Interviewer: The target is the bacterial FeS assembly protein IscX: MKWNDTEDIVCLLEELYPEQDIFALRFTELRDMVIALPGFSDDGGCNEGVLEAIQMCWVSEREEE

The starting antibody Fv is: VH: QVQLVQSGAEVKKPGASVKVSCKASGYGADKGPPHWVRQAPGQGLEWVGWILTKLGLPFYAQKFRGRVTMTRDTSISTAYMELSRLRSDDTAVYYCARNLNAPNTIAISIDPWGRGTLVTVSS VL: QAVLTQPPSVSGAPGQRVTISCTGSSSDIDRFLGMHWYQQLPGTAPKLLIYENNKRPSGVPDRFSGSKSGTSASLAITGLQAEDEADYYCQSFDVSEQVLVFGGGTQLTVL

Predicted structure:
């Protein structure tokens, strides 16, 4: 699983952190959470745009519930 | 809050298998991945693994791979850990537990814990 | 896999302050998700005491506190009481192996 697997990343984040306040996270915290996800392996750096996409996808995933 | 009730103590012979159950109840019983942690008599805590249901990602400590299977039946809010080819050094209390569910944290830590299930392996 | 090293035992008198150290063997322990602490009273299951270095779950008194600096973390207990006599475990997440890691535990004796 790599940085551009946004939907897979978001599914795991919602499973691990179902009550996390998504917008209270700093981007450095969100980055650390993704790097620690089981099955995540991407040596490339991430940028703010990738993290913004993950955050917004995560908000959308939670709102569909 | 989630409450965890584990199955009763087991006595097994070497080479057998054991399956421990953990039933969750209360608010959030269907949320968060379950963990299993064991503690041999007089020893420290040893993480066995956890179940992540999305993407089919089973995660066991290396020591247990090939011998442990963790499953979850959400229809009855119950998690299971099965350990096969038991040895005497598998004698331990086996705790089920839940991944911490709290706002404003990135922790991967454990709360709450079940009361534990003693598994004794003796010849 | 990273190793978390704790002293095997510490002791203190009632009313005093004690600390329990926890030192990680590699930078993978240092870089991620924090250090967490558990109290295990005799004959009971562990209980989460501190998470993410210094946060207390509801019901944990403020005389328990945690800190982390570099590869080392510390649990501090002030106003030591007889009921604090327990085993204490630190725990972190090893990102490279993707596993939880516990320290070996520290037996606290209240004298």

Designer: All structures and binding effects here are predicted by computation, not measured in a laboratory.

Interviewer: Numbering sequentially along the heavy chain (HC) and light chain (LC), what does LC Q98->L in CDR-L3 do?

Designer: Predicted binding is far weaker. The glutamine hydrogen-bonds to the backbone of target loop residues L37, G39 and F40 and rests against P38. Leucine's side chain cannot form such bonds, a likely cause, though its placement is too uncertain to describe.

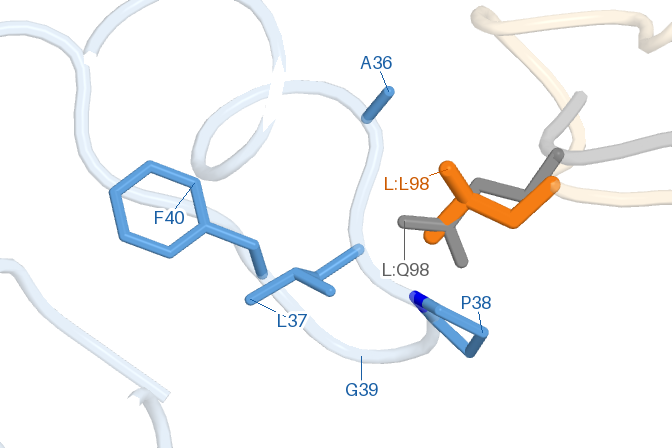
LC Q98->L beside target A36 to F40, with the old side chain gray, the new one orange and the target blue. In every panel, a dashed line is a polar contact in that particular model; the text counts only contacts that most of the models share.

Interviewer: What about LC Q98->T, with HC L100->I in CDR-H3?

Designer: The modelled interface deteriorates. Threonine still meets target P38 but loses the backbone bonds, probably for lack of reach, and HC I106 leaves target E29. Either residue at HC 100 only grazes target L16. The substitutions' effects cannot be separated.

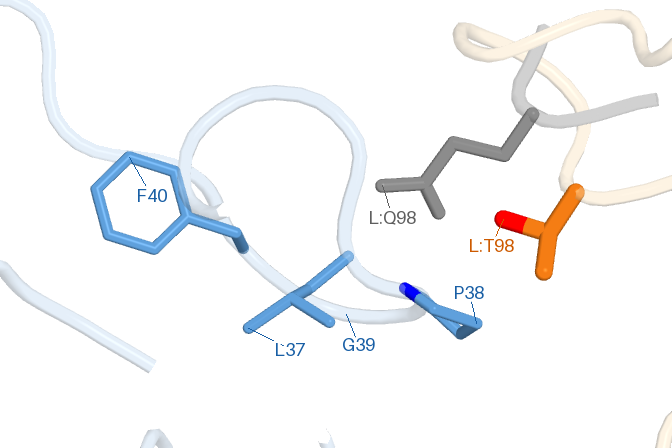
LC Q98->T beside target L37, P38, G39 and F40.

Interviewer: And HC N101->H, in CDR-H3?

Designer: It is expected to be a weaker binder. Histidine lies against target P18 and E19 as asparagine does, but hydrogen bonds from HC N99 to target L16 and HC T105 to target Q20 disappear. The ring may displace its own loop.

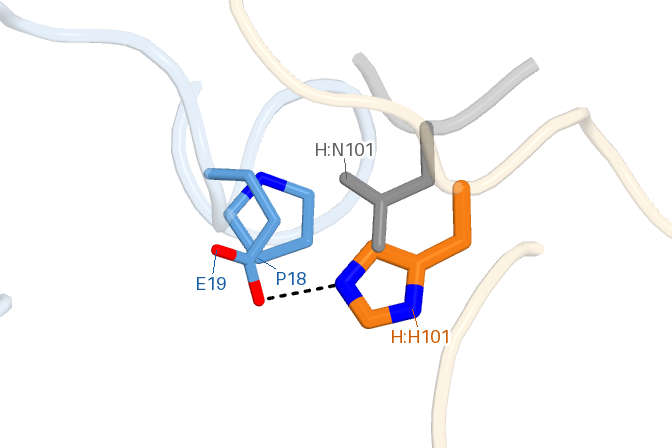
HC N101->H beside target P18 and E19.

Interviewer: How does LC V95->L in CDR-L3 fare?

Designer: Predicted binding is stronger, and this replaces the start as the reference for comparison. Leucine keeps valine's contacts with target I35 and A36 and reaches D32, apparently covering more of that helix. LC Q98 gains a bond to the target I35 backbone while leaving P38, and HC N99 loses its bond to target L16.

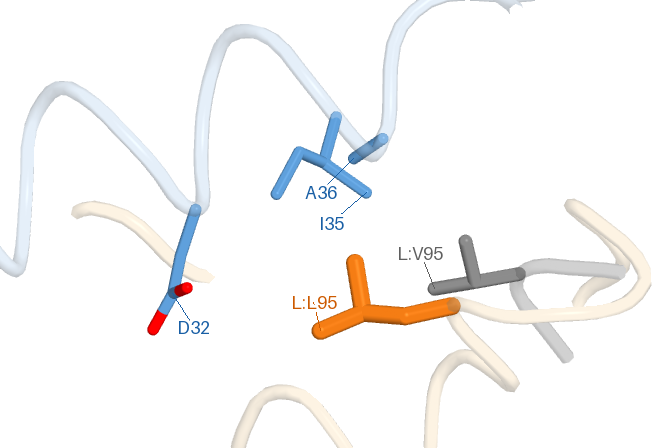
LC V95->L beside target D32, I35 and A36.

Interviewer: What happens with LC Q98->K?

Designer: The modelled interface deteriorates. Lysine bonds to the target backbone at I35, L37 and F40 but misses G39, and a new salt bridge from HC K54 to target E65 does not compensate. Glutamine's amide both donates and accepts hydrogen bonds, which may suit this loop better than a pure donor.

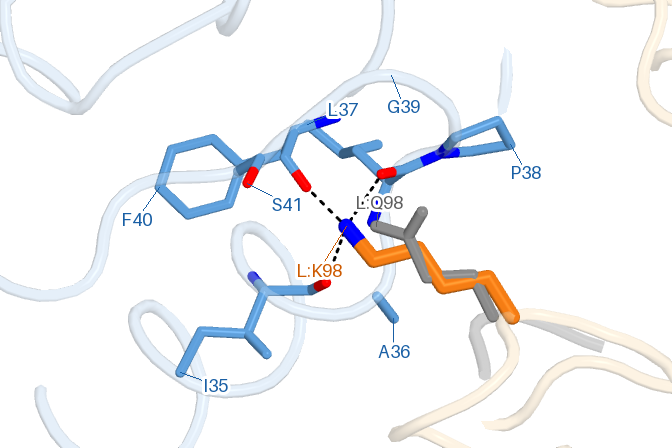
LC Q98->K beside target I35 to S41.

Interviewer: Suppose HC P34->R in CDR-H1 comes with HC I106->L in CDR-H3?

Designer: Predicted binding is far weaker. Leucine retains contact with target E29 and M33 but loses isoleucine's backbone hydrogen bond to Y17. HC L52 also parts from target L16 and P38, and HC K54 from target C11. Neither residue at HC 34 steadily touches the target, but removing proline could reshape the loop, so either substitution may be responsible.

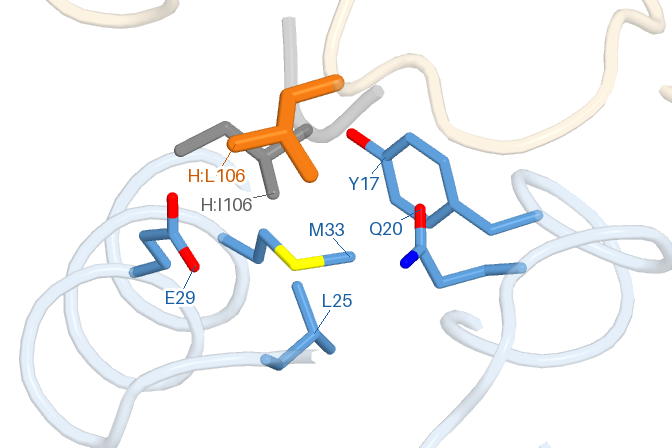
HC I106->L beside target Y17, Q20, L25, E29 and M33.

Interviewer: What does HC N101->V give?

Designer: The modelled interface improves, making this the reference. Asparagine in the outgoing reference meets only target P18, whereas valine also meets E19. Salt bridges form from HC K31 to target E19 and HC K54 to target E65. A compact, branched side chain may fit against this loop more easily than histidine.

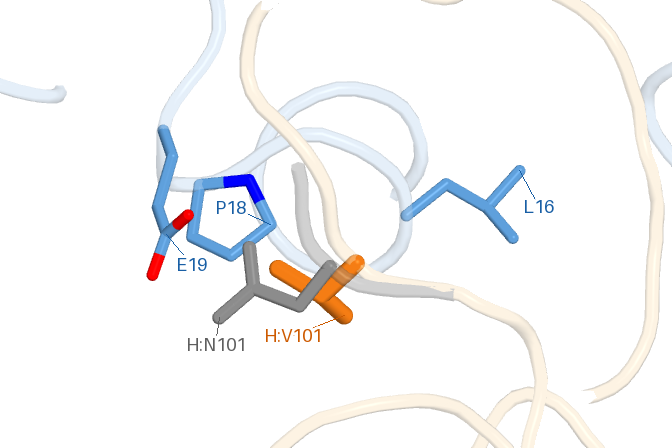
HC N101->V beside target L16, P18 and E19.

Interviewer: And nearby, HC N99->M?

Designer: That is expected to be a weaker binder. Asparagine only brushes target L16, while methionine presses against L16 and Y17. However, HC P33 loses target E15, so the added bulk may disturb its neighbours.

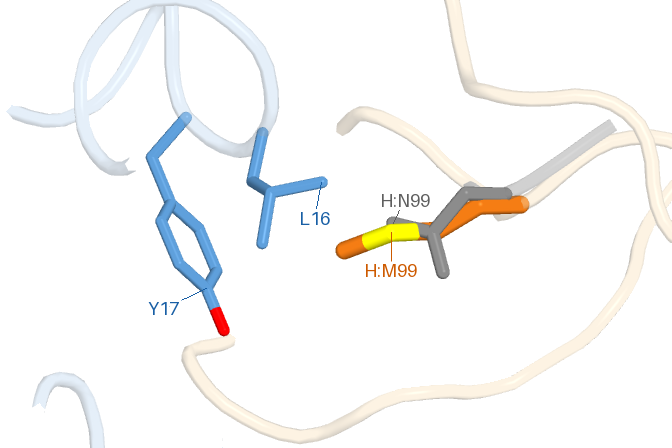
HC N99->M beside target L16 and Y17.

Interviewer: How about LC L95->W?

Designer: Predicted binding is much weaker. Leucine touches target I35 and A36, tryptophan only I35. HC F59 gains target G39, but the HC K31 salt bridge goes, HC L52 loses target L16, and HC I106 loses target E29. The large ring probably shifts how the antibody sits.

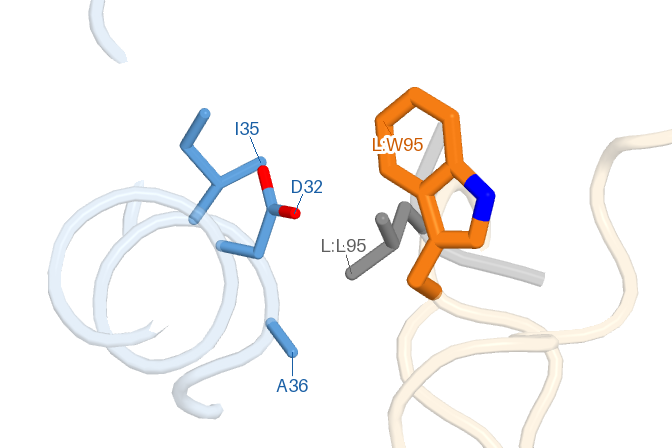
LC L95->W beside target D32, I35 and A36.

Interviewer: What comes of HC N99->L?

Designer: The modelled interface deteriorates. Leucine makes fuller contact with target L16 than asparagine, so the contacts do not explain the result. Taken with methionine, it suggests this position prefers something small or polar.

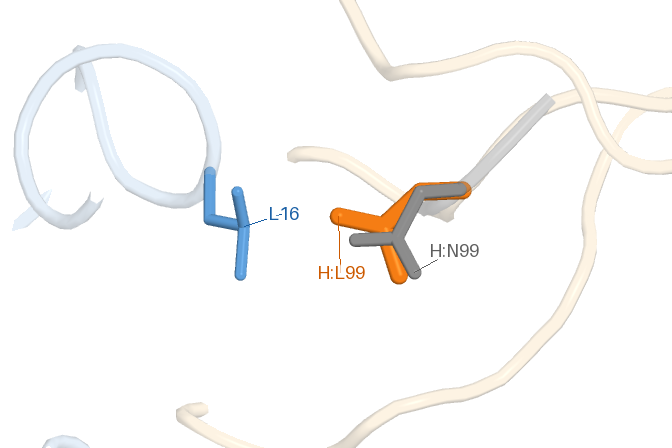
HC N99->L beside target L16.

Interviewer: And the round with LC Q98->I?

Designer: It is expected to be a far weaker binder. Isoleucine leans on target I35 but gives up all of glutamine's backbone bonds, plausibly leaving the loop's polar groups without a partner. The bridge from HC K31 to target E19 also disappears.

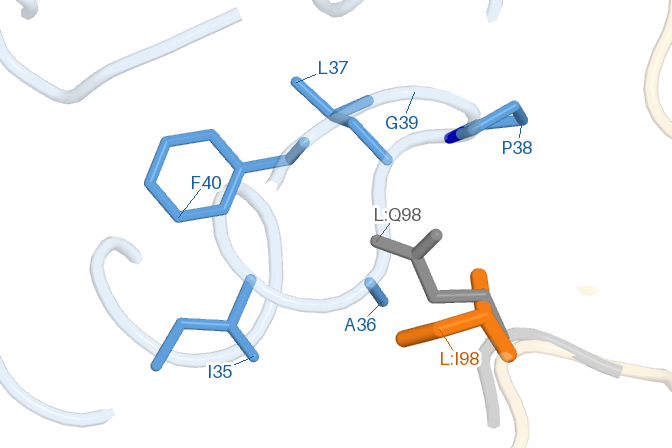
LC Q98->I beside target I35 to F40.

Interviewer: In CDR-H2, what do HC L52->F and HC F59->Y do together?

Designer: Predicted binding is stronger, and both enter the reference. Phenylalanine meets target L12, E15, L16 and P38 just as leucine does, perhaps filling this largely nonpolar patch more snugly. Tyrosine keeps the contact with target P38. HC N99 settles against target L16, while HC W50 loses target P38 and HC K31 its salt bridge. This round alone cannot divide the credit.

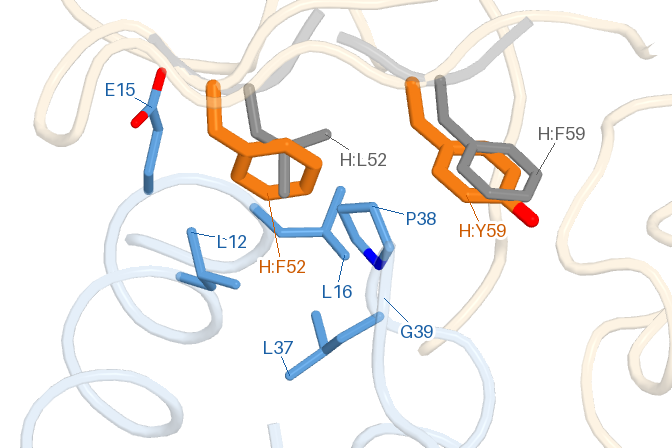
HC L52->F and HC F59->Y beside target L12, E15, L16 and P38.

Interviewer: What about HC F52->T, with LC L33->D in CDR-L1?

Designer: Predicted binding is about the same, so the reference stays. Threonine keeps target L12 and P38 but drops E15 and L16, and aspartate loses leucine's faint touch on target A36. HC L57 and HC N99 lose contacts, and LC Q98 its bond to target G39. Possibly in compensation, HC W50 regains target P38 and LC F32 meets target M33 and A36.

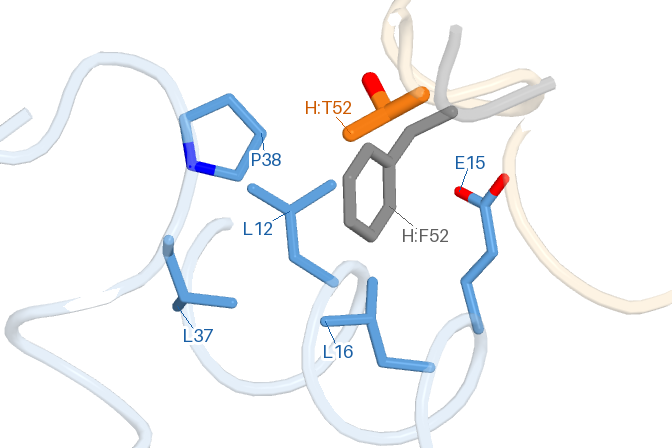
HC F52->T beside target L12, E15, L16, L37 and P38.

Interviewer: And reverting with HC Y59->F?

Designer: The modelled interface is essentially unchanged, and the reference keeps tyrosine. Either ring rests on target P38, so the hydroxyl seems dispensable. That points to HC L52->F as the main source of the earlier pair's gain.

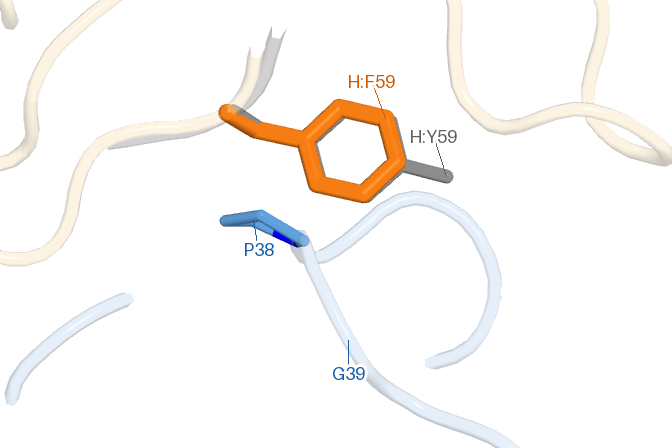
HC Y59->F beside target P38 and G39.

Interviewer: How does HC L57->I in CDR-H2 fare alongside LC Q98->Y?

Designer: The modelled interface deteriorates sharply. Tyrosine lies against target A36 and L37 but, of glutamine's backbone bonds, keeps only that to F40. Isoleucine loses leucine's contact with target L12, HC L55 leaves it too, and HC I106 leaves target E29. Gains for HC W50 at target P38 and HC N104 at target Q20 fall short. Both substitutions could contribute.

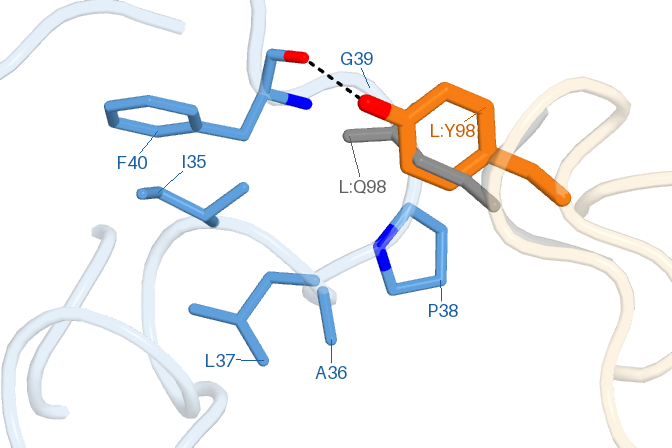
LC Q98->Y beside target I35 to F40.

Interviewer: What about LC F32->R with LC L33->I?

Designer: Predicted binding hardly changes, and neither is kept. Arginine skims target D32 where phenylalanine has no steady contact, and isoleucine loses leucine's slight contact with target A36. These CDR-L1 positions appear peripheral.

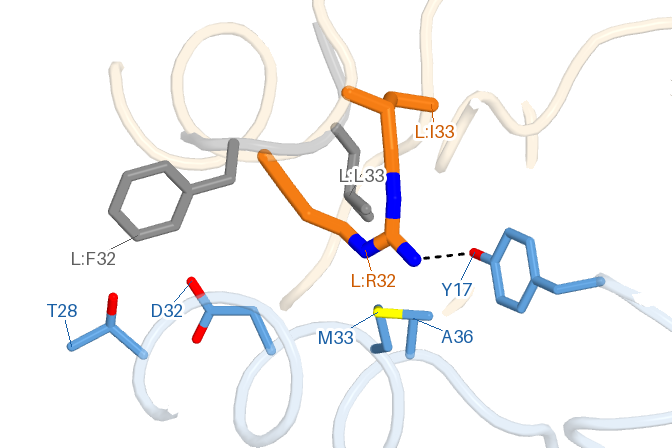
LC F32->R and LC L33->I beside target D32, M33 and A36.

Interviewer: Which design comes out best overall?

Designer: The one carrying LC V95->L, HC N101->V, HC L52->F and HC F59->Y. It is expected to be a far stronger binder than the start, and its interface is modelled with confidence. Its sequence is: VH: QVQLVQSGAEVKKPGASVKVSCKASGYGADKGPPHWVRQAPGQGLEWVGWIFTKLGLPYYAQKFRGRVTMTRDTSISTAYMELSRLRSDDTAVYYCARNLVAPNTIAISIDPWGRGTLVTVSS VL: QAVLTQPPSVSGAPGQRVTISCTGSSSDIDRFLGMHWYQQLPGTAPKLLIYENNKRPSGVPDRFSGSKSGTSASLAITGLQAEDEADYYCQSFDLSEQVLVFGGGTQLTVL

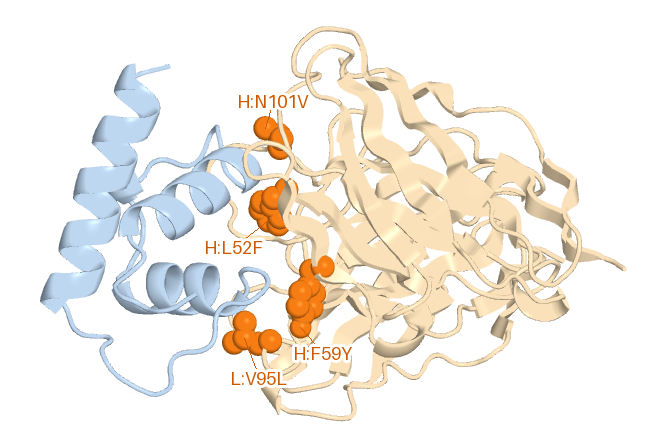
The final complex, with the target pale blue, the binder pale orange and side chains that differ from the start as orange spheres.

Interviewer: What does this target want from a binder?

Designer: The predictions favor glutamine at LC 98, bonding to the target backbone at I35, L37, G39 and F40. Every variant replacing it has weaker predicted binding. They also favor nonpolar side chains of matched size: leucine at LC 95 against target D32, I35 and A36, and valine at HC 101 against target P18 and E19.

Phenylalanine at HC 52 suits the patch around target L12, L16 and P38, although threonine paired with LC D33 does about as well. Phenylalanine or tyrosine serves at HC 59. Keeping HC P34, L57 and I106 looks prudent, though they change only in paired substitutions.

The predictions argue against tryptophan at LC 95, histidine at HC 101, and methionine or leucine in place of HC N99, where extra contact comes with a poorer modelled interface.